# A minibinder interface on a putative bacterial HTH domain antitoxin

This site on a putative bacterial HTH domain antitoxin poses a problem of mixed chemistry. Its helices and the loop between them interleave nonpolar side chains with charged ones, so a binder must cover greasy surface while accommodating groups that would otherwise face water.

Target sequence: MRVAVDLPNDFVEMLTEQAIAKEMRLAYALSLFKDARITIAKAAELAGITIYEFMAACKANRIPVIEVSREELVQELQSIGRHP

Starting minibinder, 93 residues: SMKAYLVKLIKVAIDQLIDFLTRKLHAFPGGTDGDIKITAIRLIKKHAREFAIKFGSELGISKKDALELADNTFQSQADHISKGIDAKLAELN

A model of the two together, with the target as the first chain:
Amino acid sequence: MRVAVDLPNDFVEMLTEQAIAKEMRLAYALSLFKDARITIAKAAELAGITIYEFMAACKANRIPVIEVSREELVQELQSIGRHP
Amino acid sequence: SMKAYLVKLIKVAIDQLIDFLTRKLHAFPGGTDGDIKITAIRLIKKHAREFAIKFGSELGISKKDALELADNTFQSQADHISKGIDAKLAELN
């Protein structure tokens, strides 16, 4: 499916249409993956890149490929013998 | 092969876990660098196994094979993980 979007020139003036589309697809894939709405394989497919490249993009955007809850972090740190 | 590809993905996941977990654990008050390191190593092993199962299934790899690959990869990376955590803690301190 093709989707047309209007973008203000000030934000895209120095970019080709193909570069904009590629950047938008990657940004959308990262957003959907960050929100756990799609799998990593589907996100890479949407972005048009390999899973390997998509994991690198996640790192660059500080999006964890693996979710570890705050509660798990606290529980594990406390388990190192911090109780009486 | 799909197994070799999964091993490469596990190595990338381990590198990201080193950075992510060390940062997050360092942010909690009261933990020594030693406690953070022990905790990070335990969590890296646990989550490398979970990653391997989850993404191994997307590659058609059985849970048993995925766990074996994760454990073998974790063991092969033991020195890298230890040094990576130490380097990240030094950067944060």

All structures and binding effects described here are computed rather than measured. Each step alters the working design, meaning the best variant so far, and is compared with it.

## In and around the target's connecting loop

With K46L, affinity for the target is predicted to decrease. Lys46, on binder helix 2, forms a salt bridge with the target's Glu72, which leucine cannot do. Losing that charge pair is a plausible cause, though the altered complex cannot be modelled reliably. Lys46 stays.

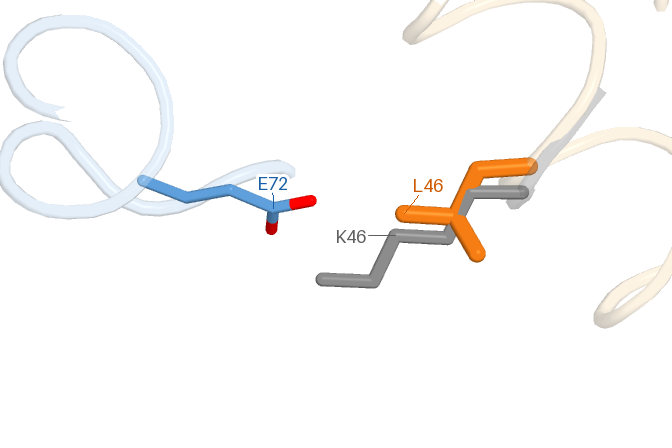
K46L beside target Glu72, with the old side chain gray, the new one orange and target residues blue, as in all close-ups. Dashes in these pictures mark polar contacts in a single prediction; the discussion ignores those that don't recur across predictions.

Consider L17V with F51M, a pair expected to worsen binding. The binder's Leu17, on helix 1, and Phe51, on helix 2, both rest against target Ile66, and Phe51 also meets target Met55. Smaller side chains may underfill this patch, but the variant's placement is uncertain and neither change is tested alone. Both are dropped.

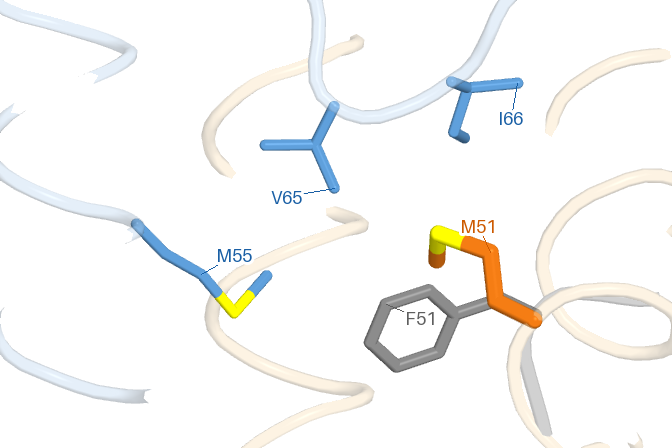
F51M with target Met55, Val65 and Ile66.

Assessed with L21Y, the binder underperforms the working design in the prediction. Leu21, on helix 1, lies against target Val68. Tyrosine may be too bulky or polar for that spot, although there is no trustworthy structure to confirm it. Leucine remains.

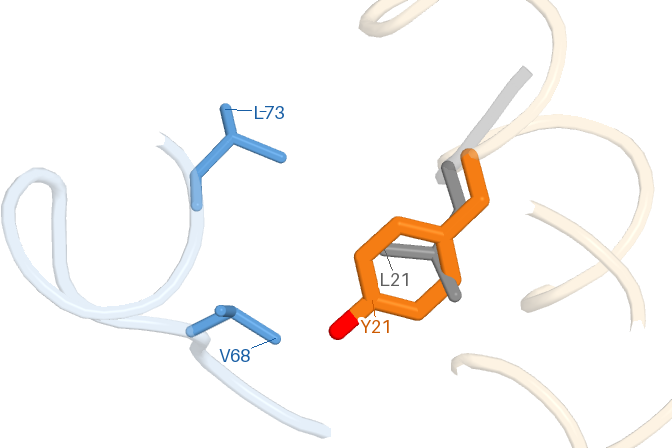
L21Y with target Val68 and Leu73.

If F20N is engineered into this binder, the target is expected to find it a tighter partner. Phe20, on helix 1, covers Pro64 and Val68 of the target's loop, whereas asparagine only grazes Pro64. The contacts alone do not explain the gain; perhaps the ring hinders the loop from settling against the binder. Asn20 enters the working design.

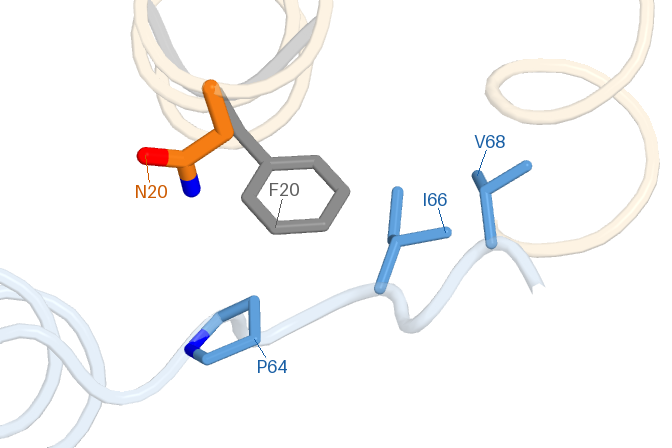
F20N with target Pro64, Ile66 and Val68.

In the event of Q16D, computed affinity increases. Gln16, on helix 1, hydrogen-bonds to the backbone of target Met55 and touches Val65. Aspartate instead sits against the target's Pro64 and Val65 and bonds to the backbone of Val65 and Ile66. Its short carboxylate probably suits the loop's exposed NH groups. Binder Tyr5 also gains contact with target Tyr52, and binder Asn20 settles onto Pro64. The change is kept.

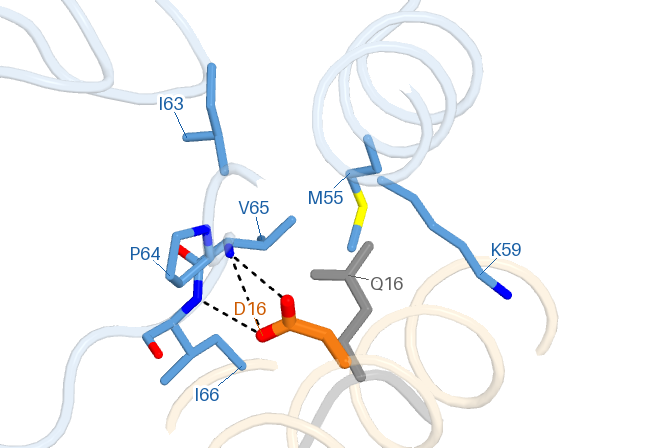
Q16D with target Met55, Lys59 and Ile63 through Ile66.

## The target's C-terminal helix and the interface rim

Consider L21V with R42M, which together worsen predicted binding. On helix 1, valine scarcely reaches the target's Val68, where leucine sat snugly. On helix 2, Arg42 lies against target Ile80, while methionine only brushes Ile80 and Glu76. Thinner packing at either position could be responsible, and neither change is kept.

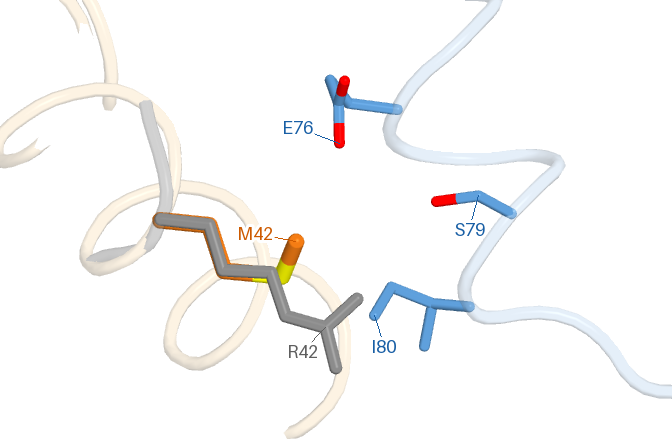
R42M with target Glu76, Ser79 and Ile80.

Assessed with G31L, the binder is predicted to outperform the working design. Gly31, in the loop after helix 1, has no lasting contact, but leucine reaches target Leu77 and Arg82, probably extending the buried nonpolar surface. Binder Lys24 gains a hydrogen bond to the target's Val68 backbone, and binder Phe28 and Asp35 meet target Pro84 and Arg82, respectively. Binder Ile38 loses its hold on target Ile80. Leu31 is carried forward.

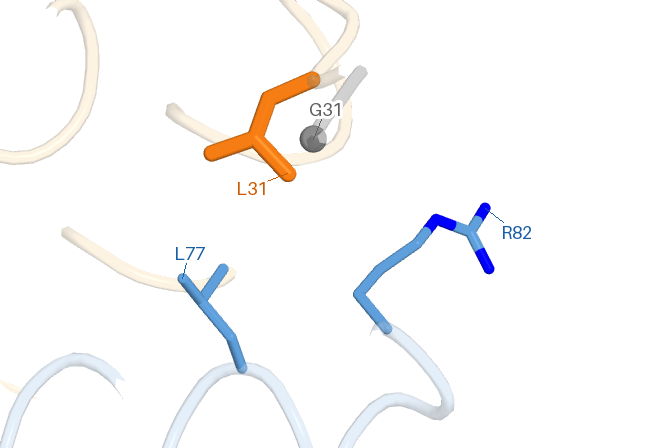
G31L with target Leu77 and Arg82.

If E58H is introduced, the target is expected to find the binder an essentially unchanged partner. Glu58, on helix 2, only skims target Ala41, and histidine makes no persistent contact, so little seems to be at stake. Glu58 stays.

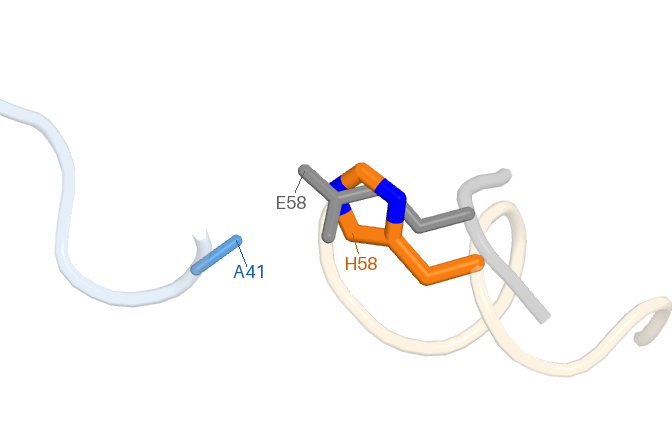
E58H with target Ala41.

With L25F, predicted affinity stays about where it is. Either side chain at this helix 1 position rests on target Leu73 and Leu77. Binder Asp35 and Thr39 gain contact with target Ile80, while binder Arg42 loses its hydrogen bond to target Ser79, shifts that may cancel. Leu25 is retained.

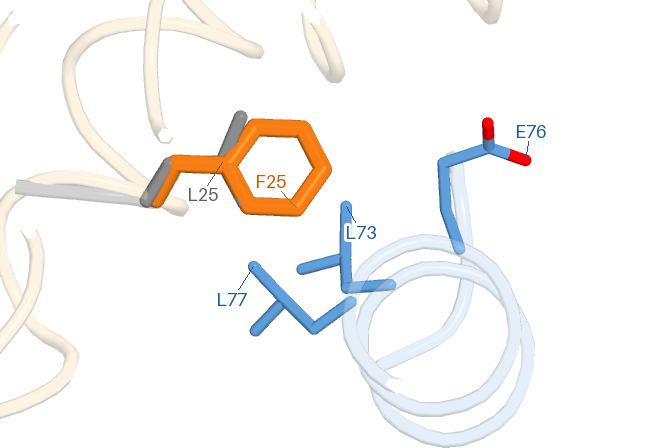
L25F with target Leu73, Glu76 and Leu77.

Consider E58D, which leaves modelled binding much as it is. The shorter acid keeps the charge but gives up the faint contact with target Ala41, again suggesting a peripheral position. The change is not adopted.

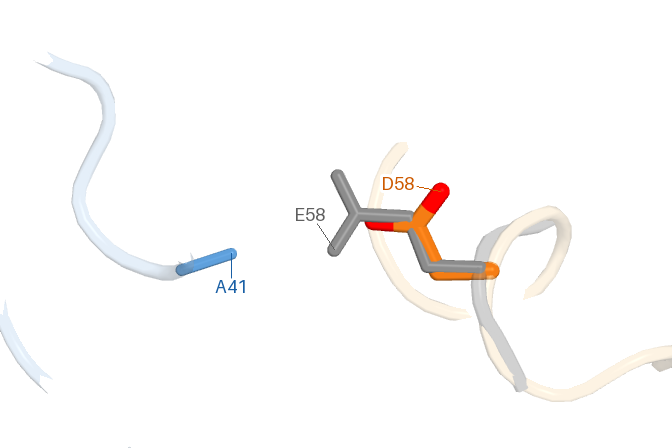
E58D with target Ala41.

Assessed with R42Y, the binder is computed to perform like the working design. Binder Arg42 now lies along target Glu76 and Ile80, with a salt bridge to Glu76 and a hydrogen bond to Ser79. Tyrosine keeps only the packing against Glu76. The lost interactions apparently add little net benefit, perhaps because water competes for the polar ones. Arg42 remains.

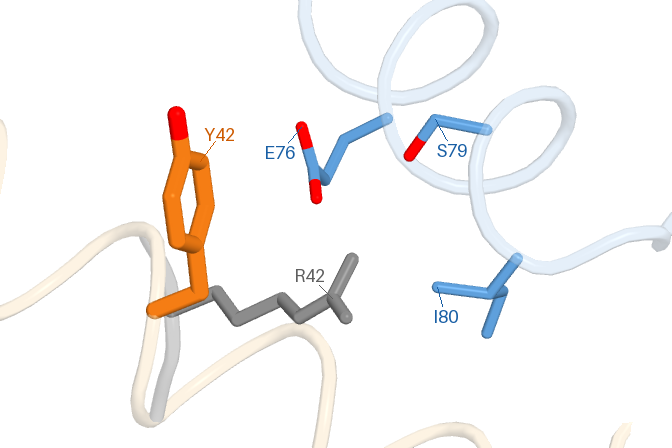
R42Y with target Glu76, Ser79 and Ile80.

## Along the binder's helices

If D16N is built in, the target is predicted to find the binder a looser partner. Asparagine preserves the packing against target Pro64 and Val65 and the bond to the Val65 backbone, but loses the bond to Ile66. The shapes are nearly identical, so the likely cause is losing the charge and exchanging an acceptor oxygen for a donor NH2. Asp16 stays.

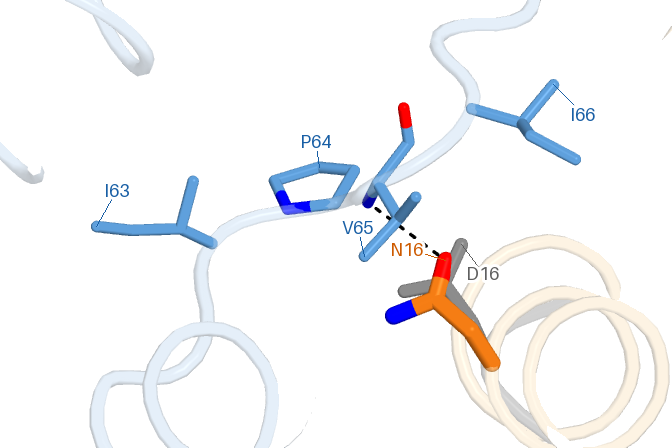
D16N with target Ile63, Pro64, Val65 and Ile66.

In the event of T39K, affinity is expected to fall. Like threonine, lysine at this helix 2 position touches target Glu76 and Leu77, and it adds a hydrogen bond to the Glu76 backbone. However, binder Asp35 loses its packing and salt bridge with target Arg82, and binder Phe28 parts from target Pro84. A long, positive side chain may displace the target's tail. Thr39 is retained.

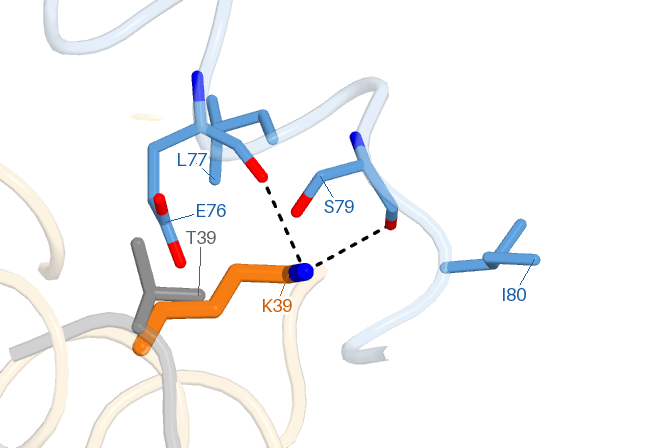
T39K with target Glu76, Leu77, Ser79 and Ile80.

Consider V12A with F74H, which together improve computed binding. On helix 1, alanine meets the same target residues as valine, Tyr52 and Met55. Binder position 74, on helix 3, has no stable target contact before or after. The contacts do not account for the gain, and neither change can be credited alone. Both join the working design.

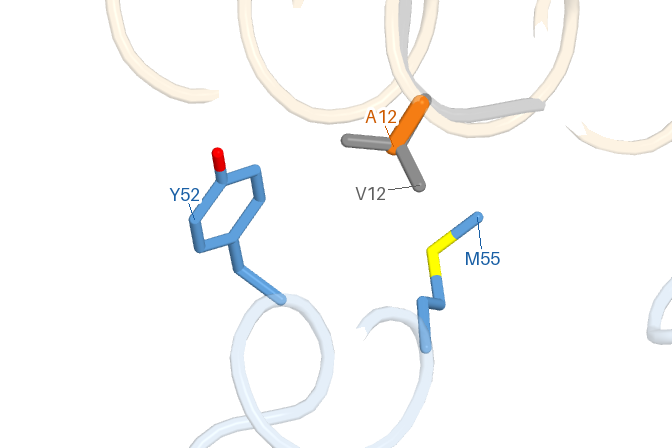
V12A with target Tyr52 and Met55.

Assessed with L25V, the binder roughly matches the working design in predicted binding. Valine only just reaches target Leu73 and Leu77, which leucine contacts fully. Taken with L25F, this suggests that the position tolerates nonpolar side chains of varied size. Leu25 stays.

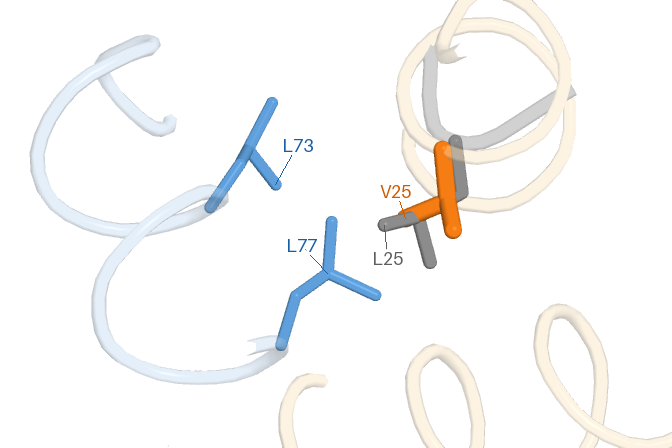
L25V with target Leu73 and Leu77.

If E58H is engineered into the current working design, the target is predicted to find it much the same partner. Binder Glu58 now brushes target Ile51, and histidine again finds no regular contact. The position still appears marginal, and glutamate remains.

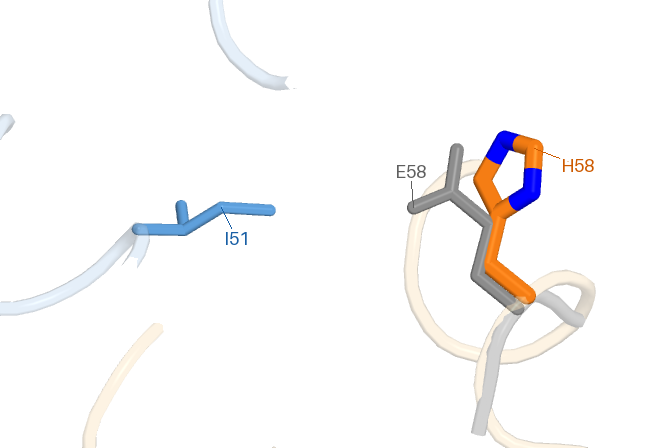
E58H with target Ile51.

With L9Q, predicted affinity drops sharply. Leu9, on helix 1, nestles against target Ile51 and Tyr52, whereas glutamine only grazes them and Met55. Binder Tyr5 and Ala12 also lose Tyr52, and binder Asn20 loses target Pro64. A polar amide on this nonpolar patch seems to loosen much of the helix. Leu9 is retained.

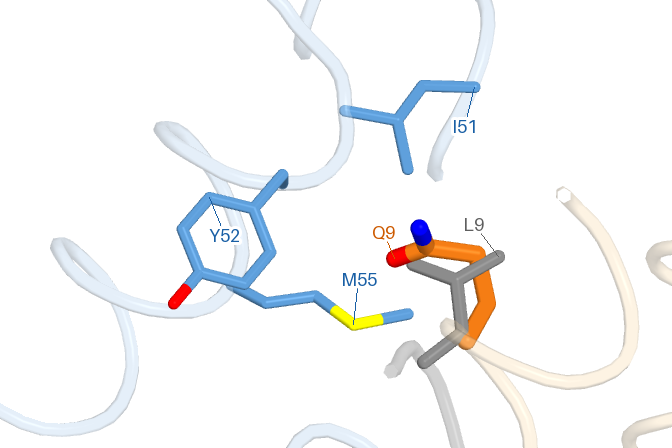
L9Q with target Ile51, Tyr52 and Met55.

Consider D16T, which is expected to weaken binding. Threonine still touches target Val65 but loses aspartate's hydrogen bonds to the Val65 and Ile66 backbone. As with glutamine and asparagine, a neutral polar group seems unable to hold the loop as a carboxylate does. Asp16 stays.

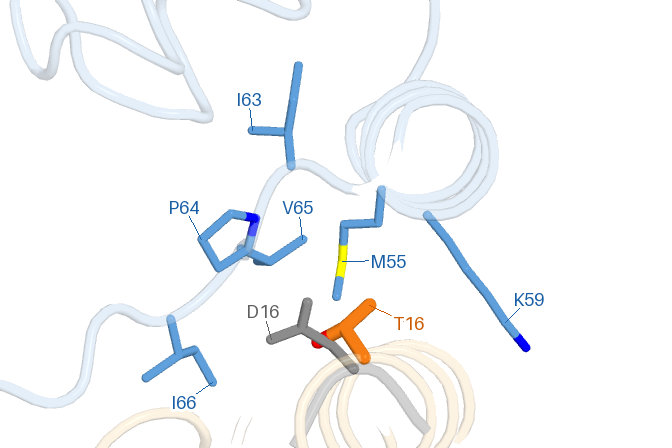
D16T with target Met55, Lys59 and Ile63 through Ile66.

## The interface as a whole

The best design of the series carries V12A, Q16D, F20N, G31L and F74H. It is predicted to bind far better than the start, and its interface is modelled with confidence.

Final sequence: SMKAYLVKLIKAAIDDLIDNLTRKLHAFPGLTDGDIKITAIRLIKKHAREFAIKFGSELGISKKDALELADNTHQSQADHISKGIDAKLAELN

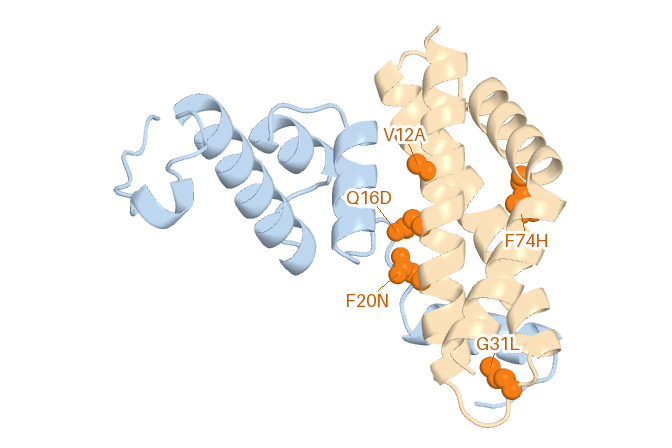
The final complex, with the target pale blue, the binder pale orange and side chains that differ from the start as orange spheres.

The predictions favor nonpolar anchors at both ends of the site: binder Leu9 on target Ile51 and Tyr52, and binder Leu31 on target Leu77 and Arg82. Between them, they favor aspartate at binder position 16 to engage the target's loop backbone, asparagine over phenylalanine at 20, leucine at 21 and lysine at 46, opposite target Glu72. The binder's Ala12 and His74 are supported only as a pair, as is keeping Leu17 and Phe51. Its Phe28 and His47 sit well within the interface but are untested.

Binder positions 25, 42 and 58 tolerate the single substitutions tried. The changes to avoid, on these predictions, are a polar residue at 9, a neutral one at 16, tyrosine at 21, lysine at 39 and a nonpolar replacement for the charge at 46.